Interviewer: The target is an SCP2 domain-containing protein from Onchocercidae, possibly just one domain of it, and the binder is an antibody Fv.

The target sequence is: MMQSGLFRFVLIGPDNVVKKWIVDFKVTPPVIAETGEGNVDVEMTMKDSDFMKIFTGKLQPDQVNMLI

The starting design is: VH: QVQLVQSGAEVKKPGSSVKVSCKASGGSNIYYLISWVRQAPGQGLEYLGEVFPEFGKINYNKKFKGRVTITADKSTSTAYMELSSLRSEDTAVYYCARIDAVYDEGKPANIYWGQGTMVTVSS VL: DVVMTQSPLSLPVTLGQPASISCRSSQSLLYDDGYSLLNWFQQRPGQSPRRLIYKASNLDSGVPDRFSGSGSGTDFTLKISRVEAEDVGVYYCMQDLDDSPTFGQGTKLEIK

Predicted structure:
């Protein structure tokens, strides 16, 4: 990977709506958990549009403008 | 190999709605986007929106907010785009495109296109 | 909204000769000083679009290397080193930086 591990993506959508997703990168293909809650190894906050770009290979995770 | 088959051409009256389907066959990737674009006769391409079925994530072009509804049925591998309150300027070929998720850094996603669906809006 | 402007809109070319298409965006397409999120698509007569170039200069899978993309920020160029008959069609640039991608008007490439 991006590093192997359990990631939470905190996605900021239009109008500042927040959605959380947990993605398990310890397997291939990665597994998206049914809930965005629970313990994770890494948590990342970003625009939801940037997340989609990572997933489709347009950006690398370390290239994303993280929201503080 | 993924193939996308769209529903057939439609002729509609102004003020009505149209729902176009996009059914995927083949391929083993469960993580993908279905994007919708249209092309009016003799014109360029225009993005309508997209759905990521496994996340339930939907994004719409703000210019169509309120008129476009995009859904997906994972059990049938079919995505839908519905455009309401049709006007003559909505006459176009409507395309679906599938973008498969990638798991190798630096590699581009594959894109698969439907054949297009002609929607004609006339009085 | 990011406006994408292509030139020329019509491009007659002799077989075997080079072709060049320009695309300009109303805003920088650089993502955080990294890559420019600019794509090139080809649409052959009667066919669905296909992507040729992503991130301004990267060839998509299966695209002949006679195609190349260059540019950064707001100014981009698609080049075909030697035009072949199968290259006839309309070429679109597309920005994918913001939430709603936008396309250029298209450049119709014809063999003269």
């Amino acid at each position: 990977m991006m590093q192997s591990g359990l990631f939470r993506f905190v996605l900021i959508g239009p109008d500042n709506v927040v959605k959380k997703w947990i993605v398990d990168f310890k397997v291939t293909p990665p597994v998206i958990a049914e809930t965005g809650e629970g313990n994770v190894d890494v948590e990342m906050t970003m625009k939801d549009s940037d997340f989609m770009k990572i997933f489709t290979g347009k950006l690398q995770p370390d290239q994303v403008n993280m929201l503080i | 190999q993924v193939q996308l088959v769209q529903s057939g051409a439609e002729v509609k009256k102004p003020g009505s709605s149209v729902k176009v389907s996009c059914k995927a066959s083949g391929g083993s990737n469960i993580y993908y986007l279905i994007s919708w674009v249209r092309q009016a006769p003799g014109q360029g391409l225009e993005y309508l929106g997209e759905v990521f079925p496994e996340f339930g994530k939907i994004n719409y072009n703000k210019k169509f907010k309120g008129r476009v509804t995009i859904t997906a049925d994972k059990s049938t591998s079919t995505a839908y785009m519905e455009l309401s309150s049709l006007r003559s300027e909505d006459t176009a070929v409507y395309y679906c495109a599938r973008i498969d998720a990638v798991y190798d850094e630096g590699k581009p996603a594959n894109i698969y296109w439907g054949q297009g669906t002609m929607v004609t809006v006339s009085s | 909204d990011v406006v994408m402007t292509q030139s020329p809109l019509s491009l007659p070319v002799t077989l075997g000769q080079p072709a060049s298409i320009s695309c300009r965006s109303s805003q920088s397409l650089l993502y955080d000083d990294g890559y420019s999120l600019l794509n090139w698509f080809q649409q052959r007569p009667g066919q669905s679009p296909r992507r040729l170039i992503y991130k301004a200069s990267n060839l998509d899978s299966g695209v002949p290397d006679r195609f190349s993309g260059s540019g950064s920020g707001t100014d981009f160029t698609l080049k075909i080193s030697r035009v072949e008959a199968e290259d006839v069609g309309v070429y679109y640039c597309m920005q994918d930086l913001d939430d709603s991608p936008t396309f250029g008007q298209g450049t119709k490439l014809e063999i003269k």

How does it sit on the target?

Designer: The predictions cannot place it reliably. Every structure and binding effect we discuss is computed rather than measured in a laboratory. Residues are numbered sequentially along each chain, and each trial is compared with the incumbent, the best design so far.

Interviewer: What does VL p.Lys55Arg do in CDR-L2?

Designer: The lysine has no contacts we can trust, and predicted binding is essentially unchanged. Arginine hydrogen-bonds to the backbone of target Gly57, apparently too little to matter. The starting design remains the incumbent.

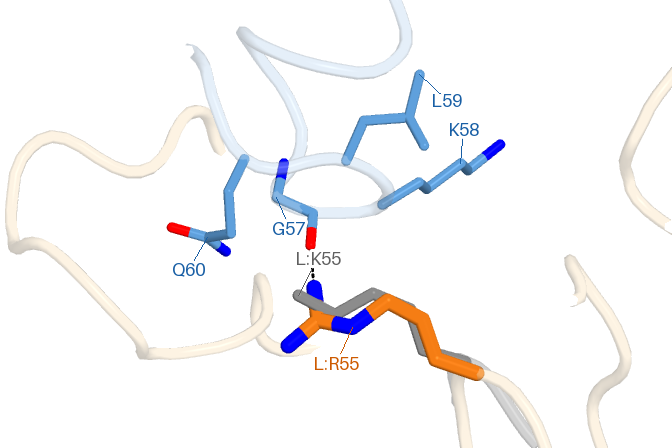
VL p.Lys55Arg near target Gly57 to Gln60, with the old side chain gray, the new one orange and target residues blue. Here and below, any dashes link polar atoms that lie close in one sampled model; the text follows the consensus of the predictions, so the two can differ.

Interviewer: And VH p.Lys57Leu, in CDR-H2?

Designer: This lysine's contacts are equally uncertain. Predicted affinity rises sharply, making this the incumbent. Leucine packs against target Leu11, Asp48, Phe51 and Met52. That mostly hydrophobic patch probably suits it better than lysine, whose charge is costly to bury.

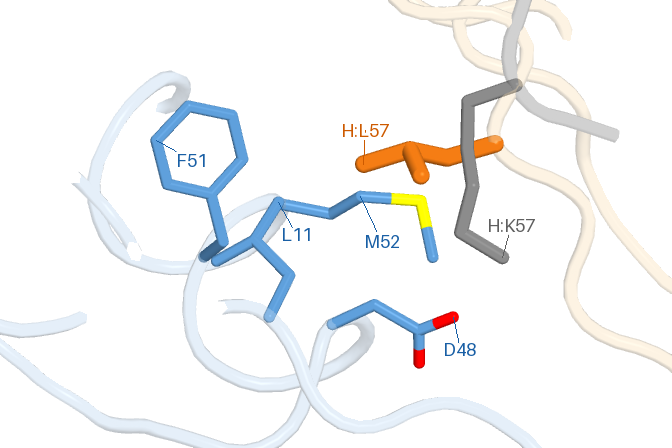
VH p.Lys57Leu with target Leu11, Asp48, Phe51 and Met52.

Interviewer: What about VH p.Ala101Ser, in CDR-H3?

Designer: The alanine rests against target Phe55. Serine is predicted to be tolerated, without a gain, so the incumbent stays. It keeps that packing and hydrogen-bonds to the same residue's backbone. Lost contacts, VH Tyr31 with target Phe55 and VL Lys55 with target Lys58, may offset the bond.

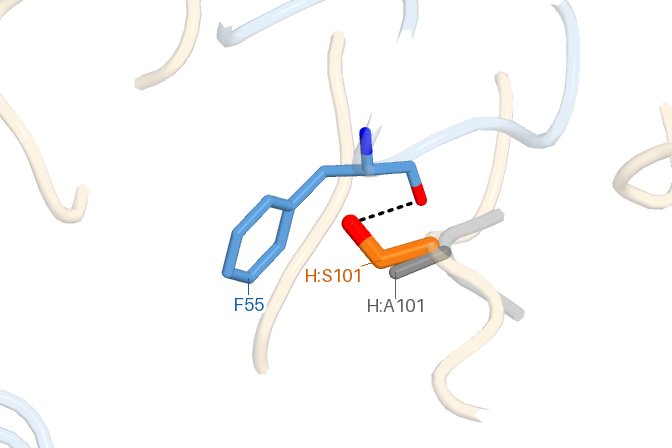
VH p.Ala101Ser beside target Phe55.

Interviewer: How does VH p.Leu33Phe + VH p.Ala101Tyr fare?

Designer: VH Leu33, in CDR-H1, touches target Met52 and Thr56, while the alanine meets target Phe55. The pair is computed to be strongly unfavorable and is dropped. No reliable pose remains. The rings may crowd a close fit, though neither can be blamed individually.

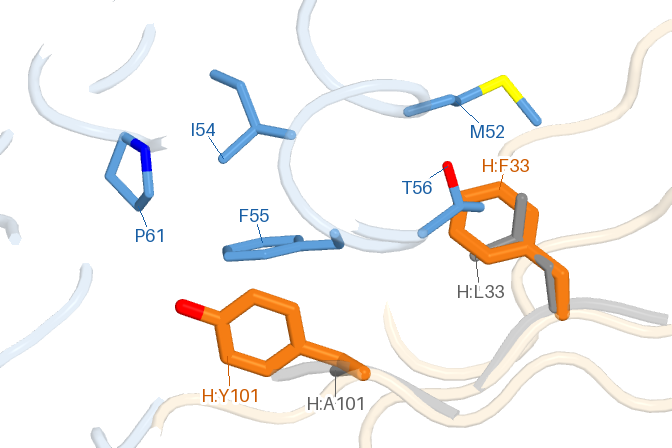
VH p.Leu33Phe + VH p.Ala101Tyr with target Met52, Phe55 and Thr56.

Interviewer: What happens with VH p.Asp100Asn + VL p.Asp96Tyr?

Designer: VH Asp100, in CDR-H3, only grazes target Thr56. VL Asp96, in CDR-L3, packs against target Lys58 and forms a salt bridge with it. Predicted binding is reduced, so both aspartates stay. Asparagine finds no lasting contact, and tyrosine keeps the packing without the charge pairing. VH Val102 also loses target Thr56, and VL Lys55 loses target Lys58. The missing salt bridge is a plausible cause, but it is not isolated.

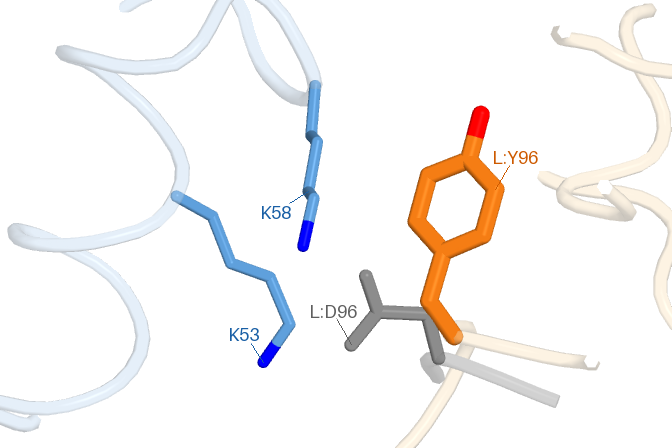
VL p.Asp96Tyr with target Lys53 and Lys58.

Interviewer: And VH p.Tyr103Trp + VL p.Asp96Gly?

Designer: VH Tyr103, in CDR-H3, lies against the target loop at Thr28, Pro29 and Pro30, and the aspartate pairs with target Lys58. The calculation disfavors the combination, which is set aside. Tryptophan touches target Phe25, Thr28, Pro30 and Phe55, while glycine just brushes target Lys53. Some contacts appear elsewhere, but the salt bridge goes, as does the backbone hydrogen bond between VH Val102 and target Phe55. Those losses may outweigh the new packing, with either edit responsible.

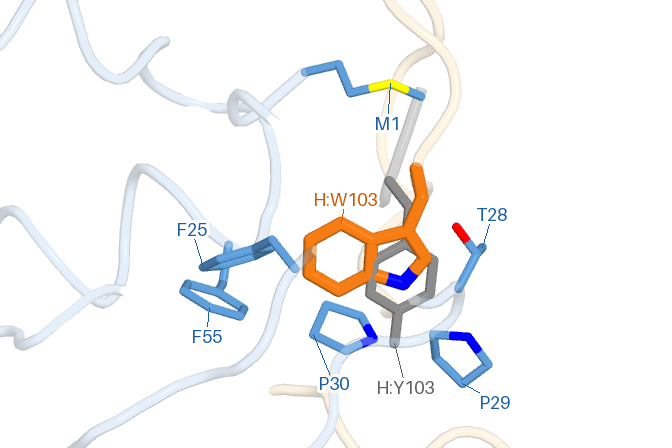
VH p.Tyr103Trp with target Phe25, Thr28, Pro29, Pro30 and Phe55.

Interviewer: What does VH p.Tyr31His do in CDR-H1?

Designer: The tyrosine contacts target Pro29, Pro30, Ile32 and Phe55, and hydrogen-bonds to the backbone of target Pro30. Predicted binding is about the same, so tyrosine stays. Histidine keeps only the bond and packing at target Pro30, and nearby VH aromatics lose some contacts. The contacts do not explain why this costs so little.

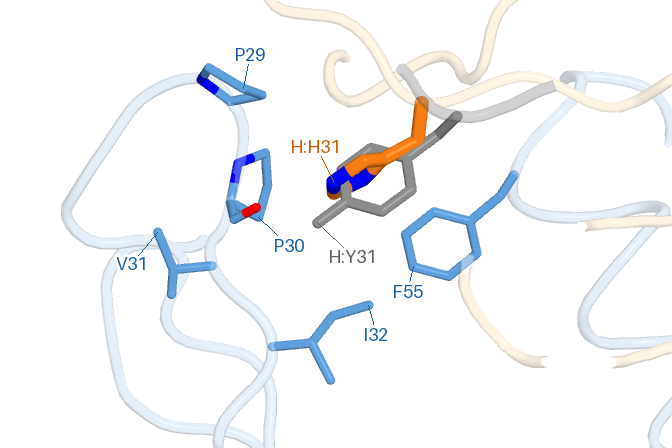
VH p.Tyr31His with target Pro29 to Ile32 and Phe55.

Interviewer: What about reversing a charge with VL p.Lys55Glu?

Designer: In the incumbent, this lysine lies against target Lys58. The edit is predicted to be tolerated but is not carried forward. Glutamate keeps that contact and hydrogen-bonds to the backbone of target Leu59, with no salt bridge appearing. Since arginine also makes little difference, charge here seems unimportant.

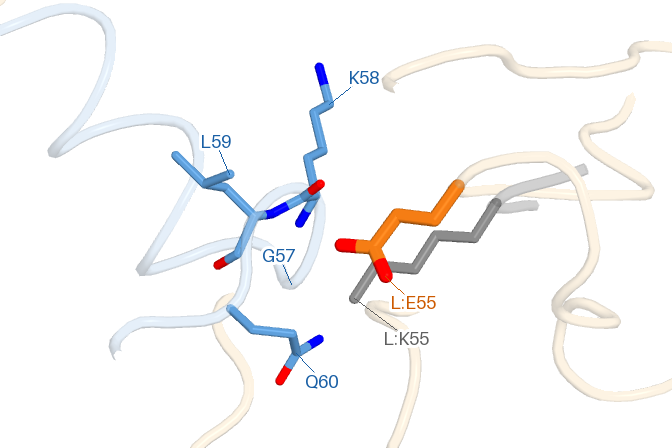
VL p.Lys55Glu near target Gly57 to Gln60.

Interviewer: How does VL p.Tyr31Arg + VL p.Leu97Tyr come out?

Designer: VL Tyr31, in CDR-L1, contacts target Leu59, Gln63 and Val64, and hydrogen-bonds to the backbone of target Gln63. VL Leu97, in CDR-L3, hardly reaches target Lys53. The pair is predicted to be advantageous and joins the incumbent. Arginine hydrogen-bonds to the backbone of target Lys58 and touches target Gln63, while the new tyrosine's backbone bonds to target Lys53. Elsewhere, VL Asp99 gains a salt bridge to target Lys53, and VH Asn59 meets target Met52. The polar network may explain the gain, but the credit belongs to the pair.

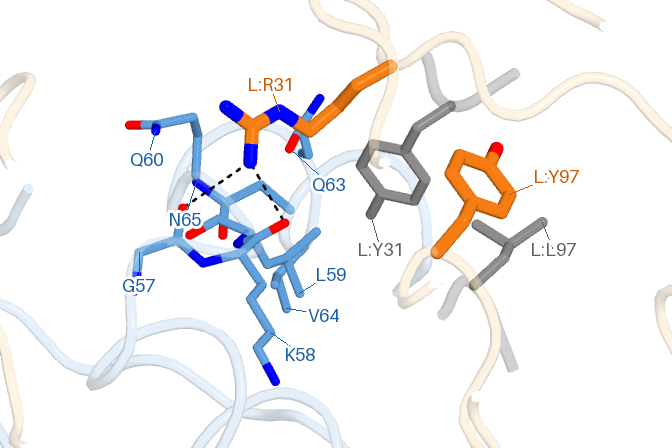
VL p.Tyr31Arg + VL p.Leu97Tyr with target Lys58, Leu59, Gln63 and Val64.

Interviewer: And VH p.Glu54Tyr + VL p.Tyr97Lys?

Designer: VH Glu54, in CDR-H2, skims target Trp21 and Ile32, and VL Tyr97 has that backbone bond. Predicted affinity falls, and the incumbent stands. The new tyrosine packs against target Ile32, and lysine preserves the bond. However, VH Phe55 loses target Val23 and VH Leu57 loses target Leu11, suggesting a looser hydrophobic fit. Adding positive charge near target Lys53 could also contribute.

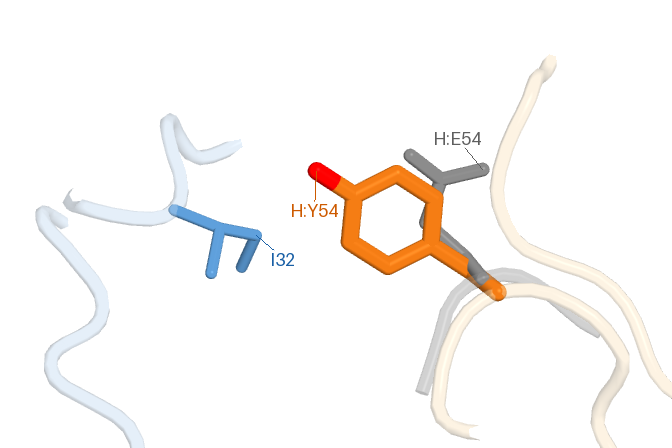
VH p.Glu54Tyr beside target Ile32.

Interviewer: What does VL p.Asp99Tyr do?

Designer: This CDR-L3 aspartate forms salt bridges with target Lys47 and Lys53, although it sits near the like-charged target Asp50. The edit is predicted to be severely damaging and is discarded. The Fv can no longer be placed with confidence. Those bridges probably anchor it, and a bulky neutral ring cannot replace them.

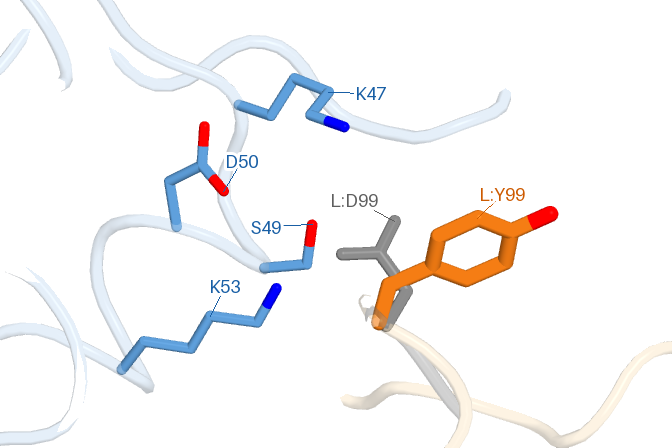
VL p.Asp99Tyr laid onto the incumbent's pose, with target Lys47, Ser49, Asp50 and Lys53.

Interviewer: What about VH p.Ala101Lys?

Designer: The alanine still rests on target Phe55. Lysine is computed to be unfavorable, so alanine stays. Lysine touches target Phe55 and Thr56 and hydrogen-bonds to the former's backbone. But neighboring VH Val102 loses its backbone bond and packing there, and VH Leu57 loses target Leu11. With serine tolerated and the tyrosine-containing pair disfavored, this position appears to need a small side chain.

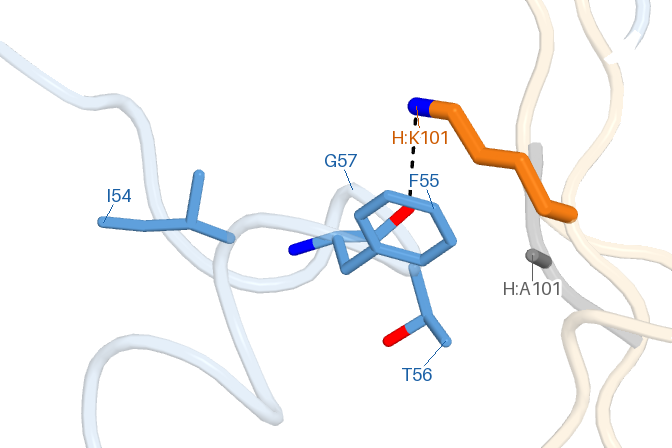
VH p.Ala101Lys with target Ile54 to Gly57.

Interviewer: How about VL p.Gly34Thr, in CDR-L1?

Designer: The glycine has no consistent contact with the target. Predicted binding is improved, giving a new incumbent. Threonine hydrogen-bonds to target Gln63, which also gains a bond from VL Tyr35 and packing from VL Asp32, while VL Leu37 reaches target Lys58. The VL Tyr97 backbone bond is lost, as is VH Tyr31's contact with target Phe55. Threonine probably helps by supplying a hydroxyl, and it may also steady the loop.

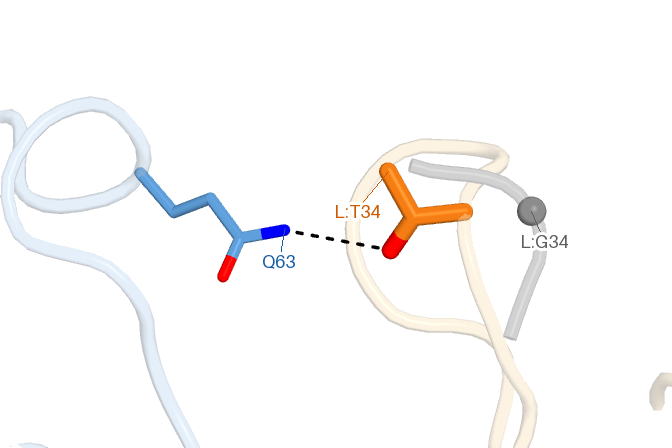
VL p.Gly34Thr beside target Gln63.

Interviewer: What happens with VH p.Val51Tyr, in CDR-H2?

Designer: The valine makes only glancing contact with target Met52. The edit is disfavored by the calculation and left out. Tyrosine has no persistent target contact, so its effect is probably indirect. VL Arg31 gains a salt bridge to target Asp50 but loses its bond to target Lys58, while VH Asn59 and Val102 lose packing. The larger side chain may shift how the Fv sits.

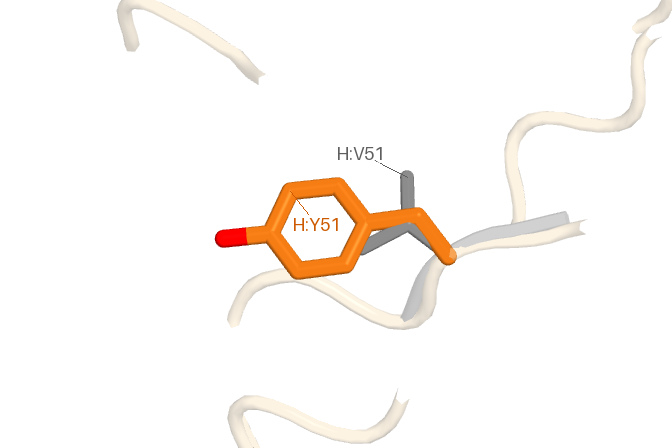
VH p.Val51Tyr, with no target residue near enough to draw.

Interviewer: And VH p.Tyr103Ile + VL p.Asp99Trp?

Designer: The tyrosine now contacts target Pro29, Pro30 and Phe55. The aspartate bridges target Lys47 and Lys53 and hydrogen-bonds to target Ser49. Predicted affinity falls steeply, so neither edit is kept. No dependable pose emerges. Losing the aspartate could be enough, judging by its earlier replacement, and isoleucine's share is unknown.

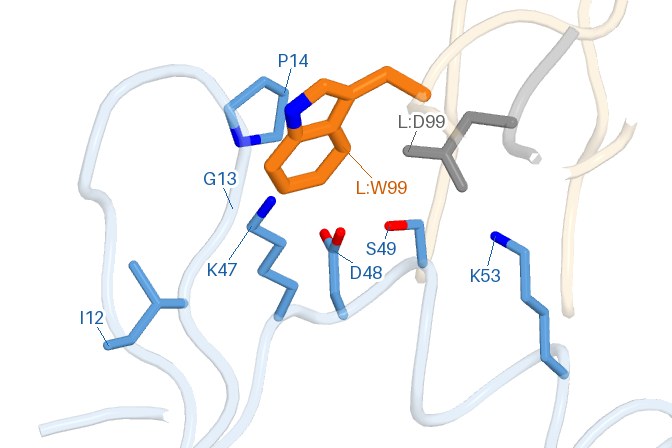
VL p.Asp99Trp with target Lys47, Asp48, Ser49 and Lys53.

Interviewer: What does VH p.Tyr31Leu do?

Designer: The tyrosine lies against target Pro29, Pro30 and Ile32, still bonding to the backbone of target Pro30. Predicted binding is effectively unchanged, and the incumbent stays. Leucine keeps only the packing on target Pro30. Taken with histidine, this suggests that neither the ring nor the hydrogen bond is essential.

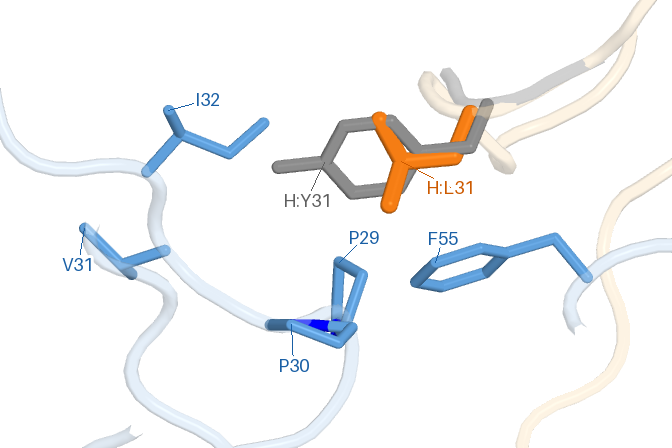
VH p.Tyr31Leu with target Pro29 to Ile32 and Phe55.

Interviewer: Which design is best overall?

Designer: The one carrying VH p.Lys57Leu + VL p.Tyr31Arg + VL p.Gly34Thr + VL p.Leu97Tyr. Its predicted binding is greatly improved over the start, although confidence in the modelled interface is only moderate.

Its sequence is: VH: QVQLVQSGAEVKKPGSSVKVSCKASGGSNIYYLISWVRQAPGQGLEYLGEVFPEFGLINYNKKFKGRVTITADKSTSTAYMELSSLRSEDTAVYYCARIDAVYDEGKPANIYWGQGTMVTVSS VL: DVVMTQSPLSLPVTLGQPASISCRSSQSLLRDDTYSLLNWFQQRPGQSPRRLIYKASNLDSGVPDRFSGSGSGTDFTLKISRVEAEDVGVYYCMQDYDDSPTFGQGTKLEIK

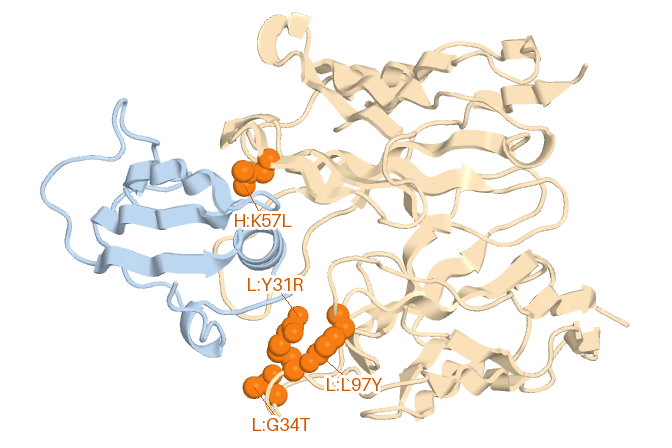
The whole final complex, with the target pale blue, the binder pale orange and side chains that differ from the start as orange spheres.

Interviewer: So what does this target want from a binder?

Designer: The predictions favor hydrophobic VH side chains over the target helix bearing Phe51, Met52, Phe55 and Thr56. Leucine at VH 57 has the clearest support, with VH Leu33, Phe52 and Phe55 packing alongside. They also favor alanine or serine at VH 101, where a small residue seems to let VH Val102 bond to the target backbone.

From VL, they favor polar partners: aspartate at 99 for target Lys47 and Lys53, threonine at 34 for target Gln63, and probably aspartate at 96 for target Lys58. VL Arg31 and Tyr97 are supported only as a pair. VH 31 and VL 55 accept the alternatives tried.

The calculations argue against trading those aspartates for neutral residues and against adding bulk at VH 51 or 101. A larger side chain can gain contacts of its own while costing those around it, so the favored designs preserve both the hydrophobic fit and the salt bridges beside it.